# A nanobody at the strand edge of an N-acetyltransferase

Our starting design is a 119-residue nanobody that lays its CDR3 loop alongside a strand of the target, an N-acetyltransferase from Actinomycetota.

Target sequence: MDVDVTHRPDRSRFEAEVDGQLAYLDYRRAGDTVVMPHTVVPSEIEGRGVAGELTRTAVAWARDHSLEIDAQCSYVRGWLAEHPDA

Starting nanobody: QVQLVESGGGLVQPGGSLRLSCAASGSFSHIFLMGWYRQAPGEQRESVASMEDDGTADYADSVKGRFTISRDNAKNTVALQMNSLKPEDTAVYYCHAIVRGKDYDTAYWGQGTQVTVSS

Here is the predicted structure of the unmutated complex.
């Protein structure tokens, strides 16, 4: 099942709702850098690939906007290491 | 797995006070954030107050100066002192915790406690 990710710039985060449960990846902008400090997944929907889809979408968005990513979240840091061409 | 157990809700008159309490139990490495959300009938659940493990607190504008969040990291408890209560504070209050994971953080919710402010 594909996870639908919604960008909420008004909340400075990417969101995914699965089975009524809300997961998110937050960020903040500092000039030409976007800091991604947290990825949060409700326990009820762990193991569904939600964190990966949030990260993929957020990274693509940052690249499209020529932003440098400061991956303070360890999940995002690990994801970038596994996807060096992203 | 983490369980959050709330207490302290009830019925109170306008201008009154209540203290909500929540304890986390179970198997976890580190609770980064503990806090409170509320949801009134027909409304979305909204953040009320939260506190990070370093003591940094954040409050919704509607409760600043009236509510005080406190946290005991050794006991993994969080409390919300609610003073000068108003009818618009009527809601189900949910304890919320974010636990540090190896890869990502995991959010947990309590079952909720009713707070009713009415004459």
């Amino acid at each position: 099942m594909d996870v639908d990710v919604t960008h909420r710039p008004d909340r400075s985060r990417f969101e995914a709702e699965v089975d009524g449960q809300l997961a998110y990846l937050d960020y903040r902008r500092a000039g030409d850098t976007v800091v991604m400090p947290h990825t949060v997944v409700p326990s009820e929907i762990e193991g569904r690939g939600v964190a990966g889809e949030l990260t993929r979408t957020a990274v693509a968005w940052a690249r499209d906007h020529s932003l440098e990513i400061d991956a303070q979240c360890s999940y995002v840091r690990g994801w970038l290491a596994e996807h060096p061409d992203a | 797995q983490v369980q959050l157990v709330e207490s302290g809700g009830g019925l109170v008159q306008p201008g009154g006070s209540l203290r909500l309490s929540c304890a986390a139990s179970g198997s976890f490495s580190h609770i980064f954030l503990m806090g409170w959300y509320r949801q009134a009938p027909g409304e979305q659940r909204e953040s009320v107050a939260s506190m990070e493990d370093d003591g940094t607190a954040d409050y919704a504008d509607s409760v600043k100066g009236r509510f005080t969040i406190s946290r005991d990291n050794a006991k993994n408890t969080v409390a919300l002192q609610m003073n000068s209560l108003k009818p618009e504070d009527t809601a189900v209050y949910y304890c919320h915790a974010i636990v540090r994971g190896k890869d990502y953080d995991t959010a947990y919710w309590g079952q909720g406690t009713q707070v009713t402010v009415s004459s």

Numbering runs sequentially along each chain, without an antibody scheme. Every structure and every shift in binding we discuss comes from computation, not experiment.

In CDR3, Asp105 and Ala107 pair backbone to backbone with the target's Thr39, Val41 and Ser43. Between them, Thr106 hydrogen-bonds to the target's Glu46, as does Tyr104. Nearby, the binder's Lys102 and Asp103 meet the target around Ser74 and Tyr75, while Phe32, from CDR1, rests on the target's His38.

## The paired strand and its neighbors

We begin with tyrosine in place of Asp105, whose side chain lies against the target's Val40. The change is predicted to stabilize the complex, and this variant becomes the current lead. The backbone pairing stays, and the ring reaches the target's His38 as well as Val40. It probably covers that surface better than a small, charged group can.

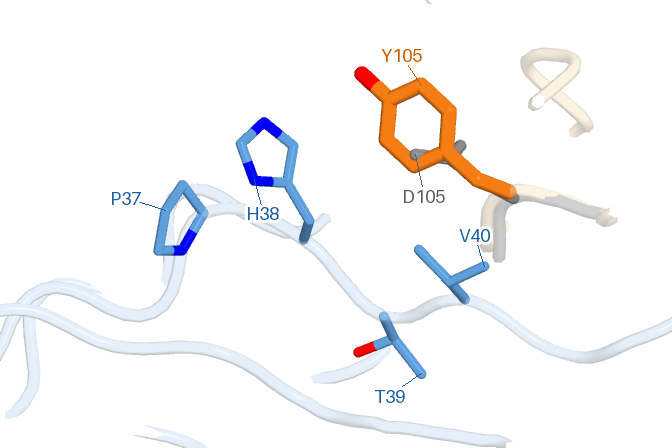
Tyrosine in place of Asp105 near the target's His38 and Val40, with the old side chain gray, the new one orange and target residues blue. In every panel, a dashed line is a polar contact in that particular model; the text counts only contacts that most of the models share.

Next come tryptophan in place of Phe32, which touches the target's His38, and isoleucine in place of Thr106, which touches its Ser43 and Glu46. Predicted affinity increases greatly, and we carry both forward. Trp32 stays on His38, and Ile106 keeps both neighbors but loses the hydrogen bond to Glu46. More nonpolar surface may help at either site, though we cannot divide the credit.

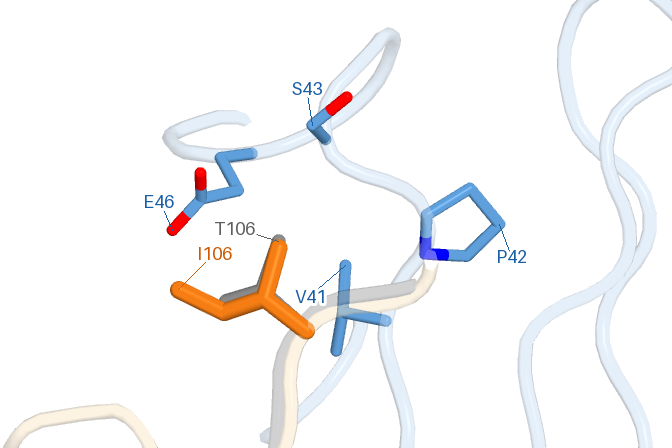
Isoleucine in place of Thr106, by the target's Ser43 and Glu46.

Tyr104 now sits among the target's Thr39, Val41, Glu46, Ala51 and Tyr75. We try phenylalanine in its place, with aspartate in place of Tyr105, the ring over His38 and Val40. Predicted binding is sharply reduced. Phe104, lacking a hydroxyl, loses Glu46, and Asp105 falls short of His38. Both losses plausibly contribute.

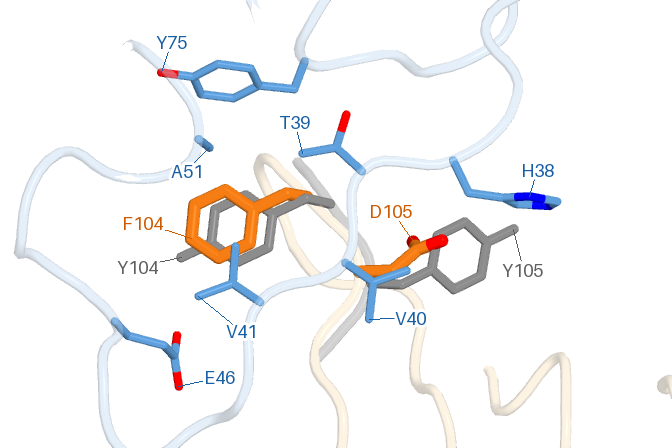
Phenylalanine in place of Tyr104 and aspartate in place of Tyr105, with the target's His38 to Val41, Glu46 and Tyr75.

What about serine in place of Ile106, which lies against the target's Ser43 and Glu46? This is predicted to impair binding. Serine hydrogen-bonds to Glu46 but gives up the packing, and the binder's Tyr104 loses its own bond to Glu46 and its contact with Ala51. Isoleucine's bulk seems worth more here than a polar bond.

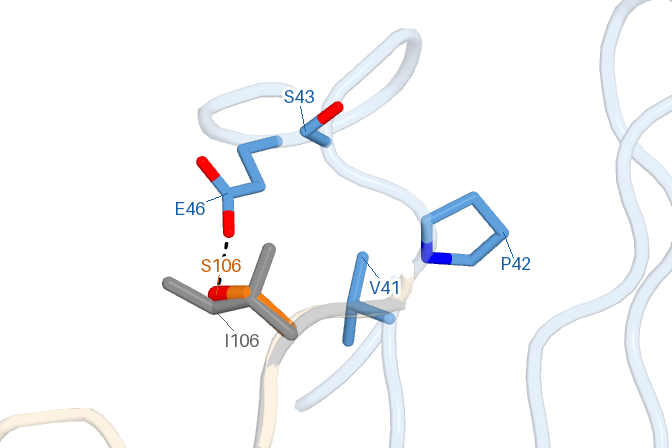
Serine in place of Ile106, beside the target's Ser43 and Glu46.

Now we put tyrosine in place of Trp32 and aspartate in place of both Arg100 and Tyr105. The outgoing rings touch the target's His38, and the arginine hydrogen-bonds to its Ser74. Predicted affinity decreases. Tyr32 still meets His38 and Asp105 hydrogen-bonds to it, but Asp100 finds no lasting partner. Reduced ring coverage could matter, as could extra negative charge facing an acidic target.

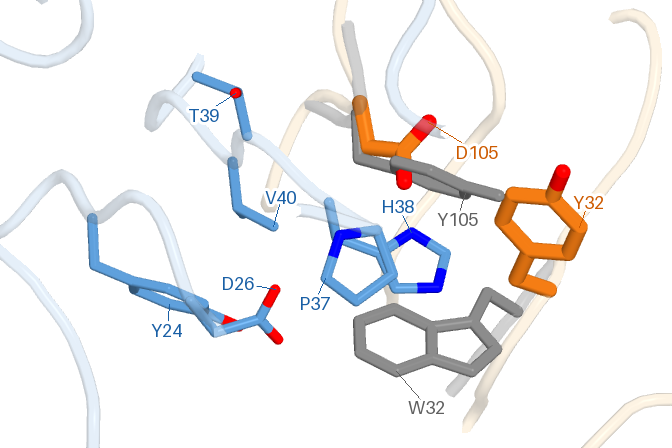
Aspartate in place of Tyr105 and tyrosine in place of Trp32, around the target's His38 and Val40.

## Around the target's Ser74 and Ser43

The binder's Asp103 makes backbone hydrogen bonds with the target's Ser74 and Tyr75 and leans on the latter. With tyrosine in its place, predicted binding is essentially unchanged, so the current lead stands. The bonds survive, although the packing on Tyr75 goes. This position appears to work mainly through its backbone.

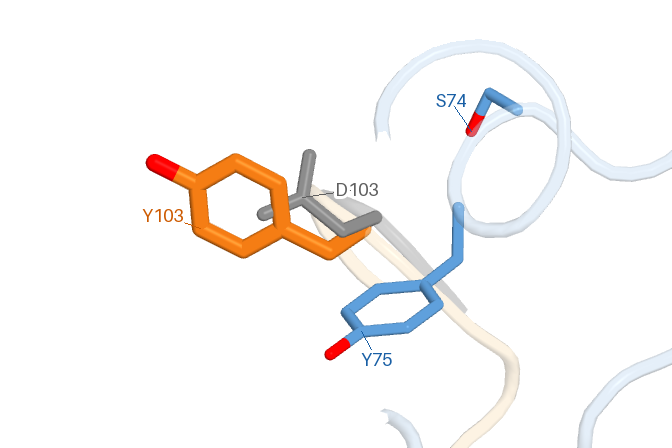
Tyrosine in place of Asp103, next to the target's Ser74 and Tyr75.

Another variant has glutamate in place of that same Asp103, isoleucine in place of Leu33, which has no regular target contact, and glycine in place of Ala107, which pairs with the target's Val41 and Ser43. The combination is predicted to improve binding and becomes the current lead. Glu103 keeps the old contacts, and Ile33 remains off the interface. Gly107 adds a backbone hydrogen bond to Ser43, and the framework's Trp109 gains a hydrogen bond to the target's Gln21. Glycine may let the strand settle closer, but no change is tested alone.

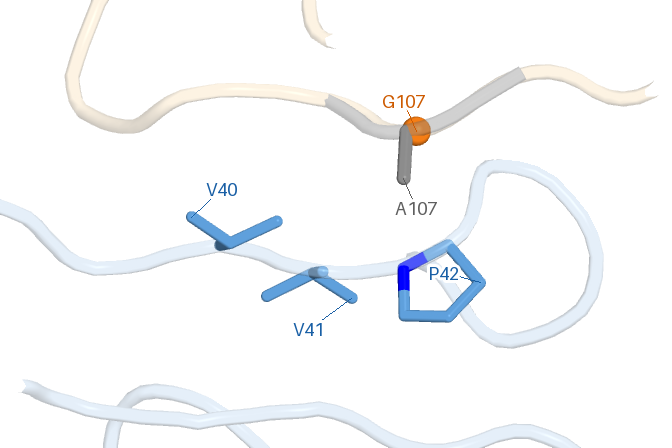
Glycine in place of Ala107, alongside the target's Val40, Val41 and Pro42.

Both Ile106 and Tyr108 rest on the target's Ser43. Valine in place of the first and serine in place of the second are predicted to destabilize the complex. Val106 keeps isoleucine's partners, but Ser108 only grazes Ser43. The binder's Arg100 bonds to Ser74 while Trp109 lets go of Gln21. The smaller side chains probably cover this loop less well.

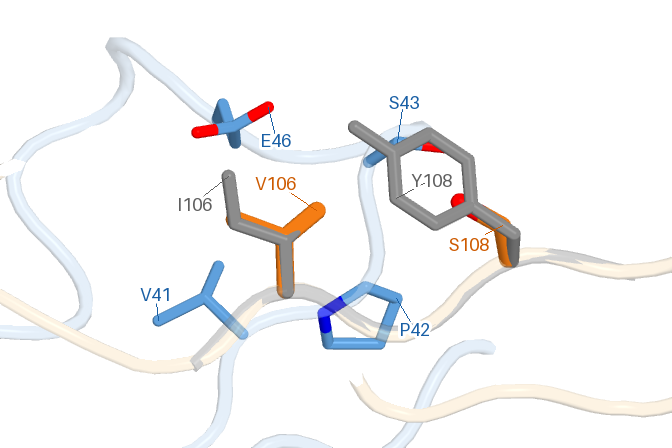
Valine in place of Ile106 and serine in place of Tyr108, near the target's Ser43 and Glu46.

## The pocket beside Val41 and the surface around His38

Consider histidine in place of Trp32, lysine in place of Tyr104 and tyrosine in place of Ile106. The old residues touch the target's His38, the pocket beside Val41, and Ser43 with Glu46, respectively. Predicted affinity decreases steeply. No reliable arrangement of the complex emerges, so contacts cannot explain this, though a charge in that partly nonpolar pocket could be costly.

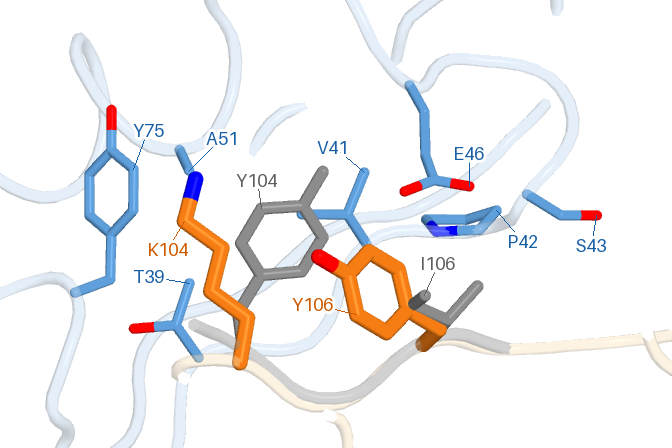
Lysine in place of Tyr104 and tyrosine in place of Ile106, overlaid on the current lead's pose near the target's Val41, Ser43 and Glu46.

We then try valine in place of Trp32, tyrosine in place of Ile98 and glutamine in place of Glu103, altering residues that rest on the target's His38, Val40 and Tyr75, respectively. The variant is predicted to impair binding severely. Its placement is again too uncertain to read. Losing the ring at 32 and crowding at 98 are only guesses.

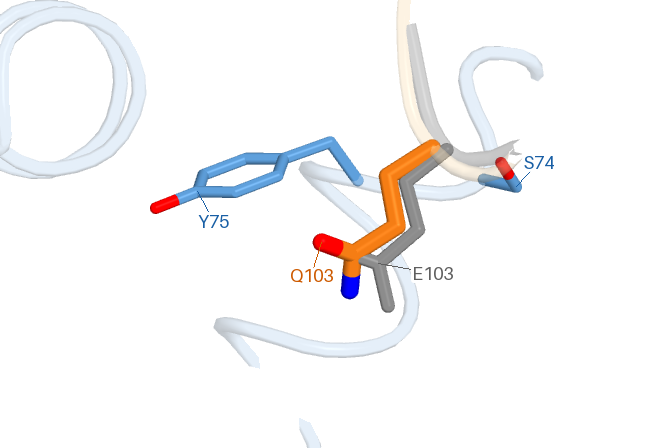
Glutamine in place of Glu103, with the target's Ser74 and Tyr75.

Here we have leucine in place of both Glu103, by the target's Ser74 and Tyr75, and Tyr104, in the pocket, plus proline in place of the strand-paired Gly107. Predicted binding is reduced. Leu103 packs against Ser74 without bonding to it, although Arg100 now does, and Leu104 misses Glu46. Pro107 touches the target's Val40 and Pro42, but the pairing at 107 is gone, and the binder's Ile106 and Tyr108 come off Ser43. Proline has no backbone NH to donate, which likely helps unzip this end.

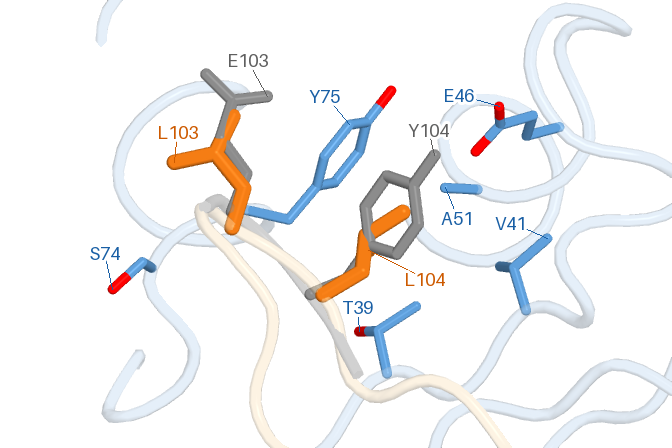
Leucine in place of Tyr104 and Glu103, among the target's Val41, Glu46, Ser74 and Tyr75.

Take tyrosine in place of Glu103, which lies on the target's Tyr75, with aspartate in place of Tyr105, which covers His38 and Val40. Predicted affinity decreases. Position 103 keeps its contacts, while 105 loses His38. Since tyrosine at 103 was neutral earlier, aspartate is the likelier cause.

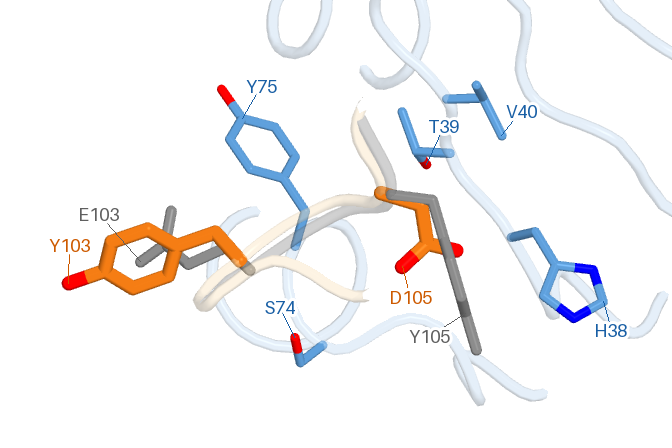
Aspartate in place of Tyr105 and tyrosine in place of Glu103, with the target's His38, Val40 and Tyr75.

Next is histidine in place of that same Tyr105, with valine in place of Ile106, the residue on the target's Ser43 and Glu46. The pair is predicted to destabilize the complex strongly. Both positions keep all their partners, so the contacts leave the drop unexplained. Perhaps the smaller side chains fit less snugly.

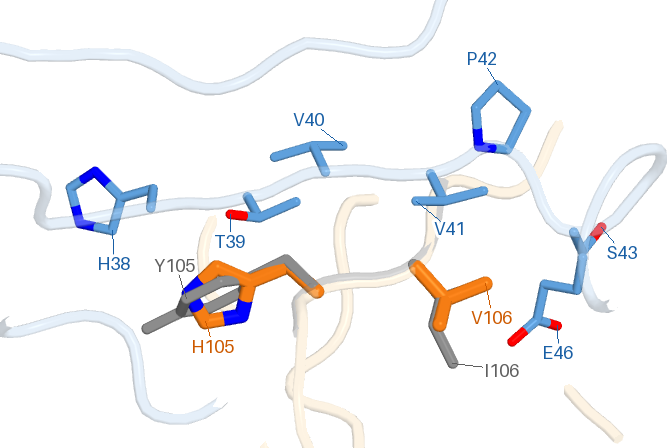
Histidine in place of Tyr105 and valine in place of Ile106, along the target's His38 to Ser43 and Glu46.

Tyr104 fills its pocket and hydrogen-bonds to the target's Glu46. With tryptophan in its place, predicted binding is reduced. The indole keeps that bond and most of the packing, but no longer lies against Glu46. We infer that shape matters here, beyond having a ring and a donor.

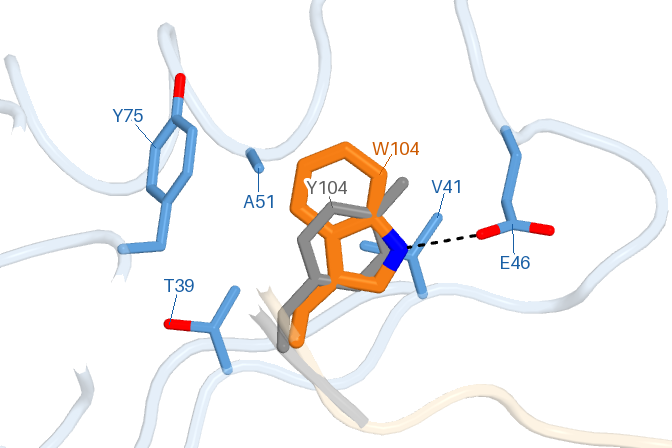
Tryptophan in place of Tyr104, among the target's Thr39, Val41, Glu46, Ala51 and Tyr75.

Now we put proline in place of the pocket's Tyr104 and arginine in place of Tyr105, over the target's His38 and Val40. Predicted affinity decreases dramatically. The modelled placement is untrustworthy, but removing both rings and constraining the backbone could well disrupt the pairing.

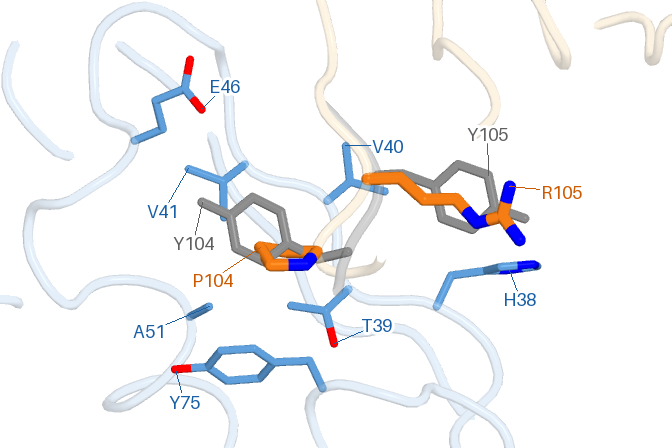
Proline in place of Tyr104 and arginine in place of Tyr105, near the target's His38 to Val41 and Glu46.

## From the Ser43 loop along the strand

Tyr108 leans on the target's Ser43. Threonine in its place is predicted to impair binding. The shorter residue holds no consistent contact, suggesting that tyrosine's reach matters and echoing the variant with serine here.

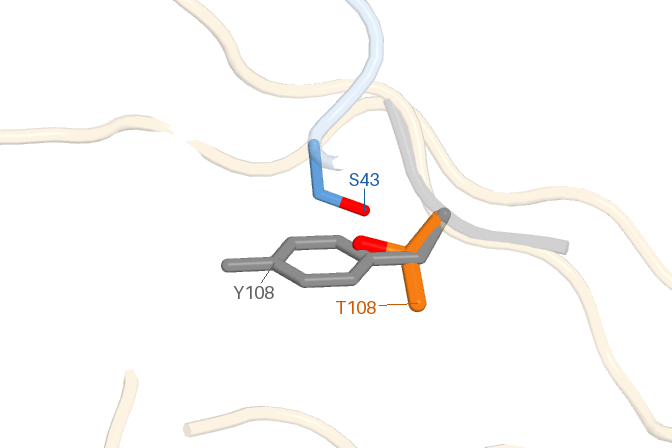
Threonine in place of Tyr108, by the target's Ser43.

We move to serine in place of Tyr105, on the target's His38 and Val40, and tryptophan in place of Ile106, on its Ser43 and Glu46. Predicted binding is greatly reduced. With no dependable structure, we can only suspect too little bulk at 105, too much at 106, or both.

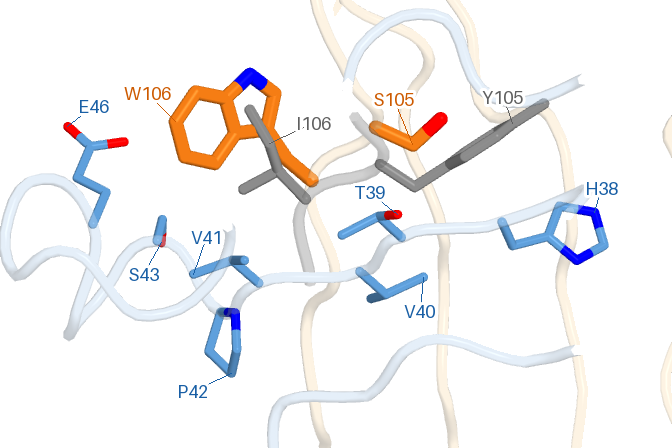
Serine in place of Tyr105 and tryptophan in place of Ile106, with the target's His38, Val40, Ser43 and Glu46.

Consider alanine in place of Tyr104 in the pocket, tryptophan in place of Tyr105 over the target's His38, and leucine in place of Gly107 opposite its Val41 and Ser43. Together they are predicted to destabilize the complex substantially. Trp105 adds packing on the target's Thr39 and Leu107 on Pro42, but Ala104 touches only Thr39. The binder's Glu103 loses its bond to Ser74, Arg100 gains one, and Trp109 releases Gln21. The emptied pocket probably outweighs the new contacts.

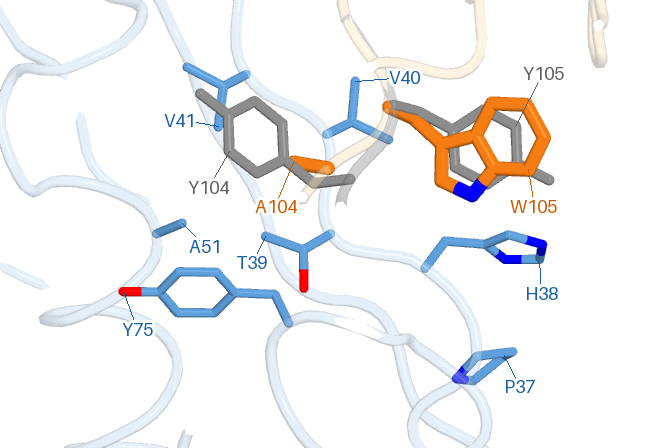
Tryptophan in place of Tyr105 and alanine in place of Tyr104, with the target's His38 to Val41, Ala51 and Tyr75.

## The whole interface

The best design overall carries Trp32, Ile33, Glu103, Tyr105, Ile106 and Gly107. Its predicted binding is greatly improved over the start, and its interface is modelled with confidence.

Final nanobody: QVQLVESGGGLVQPGGSLRLSCAASGSFSHIWIMGWYRQAPGEQRESVASMEDDGTADYADSVKGRFTISRDNAKNTVALQMNSLKPEDTAVYYCHAIVRGKEYYIGYWGQGTQVTVSS

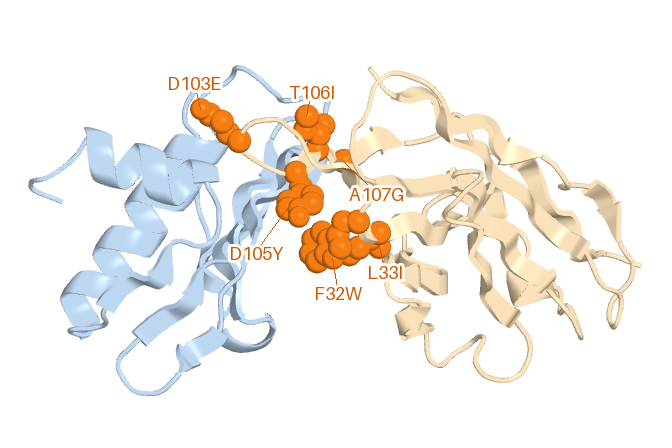
The final complex, with the target pale blue, the binder pale orange and the side chains that differ from the start as orange spheres.

For this target, the predictions favor a CDR3 whose backbone pairs with the target's Thr39, Val41 and Ser43 through binder positions 105 and 107. They favor tyrosine at 104, filling the pocket and bonding to Glu46, and tyrosine at 105, covering His38 and Val40. At the target's Ser43, they prefer isoleucine's nonpolar bulk at 106 and tyrosine's reach at 108. Tryptophan at 32 and glycine at 107 belong to the best combination, though neither is tested alone. Position 103 seems more tolerant, bonding to Ser74 and Tyr75 through its backbone.

The predictions argue against aspartate at 105, short polar side chains at 106 or 108, and even tryptophan at 104. With less certainty, they disfavor a small side chain at 104 and proline along the paired stretch.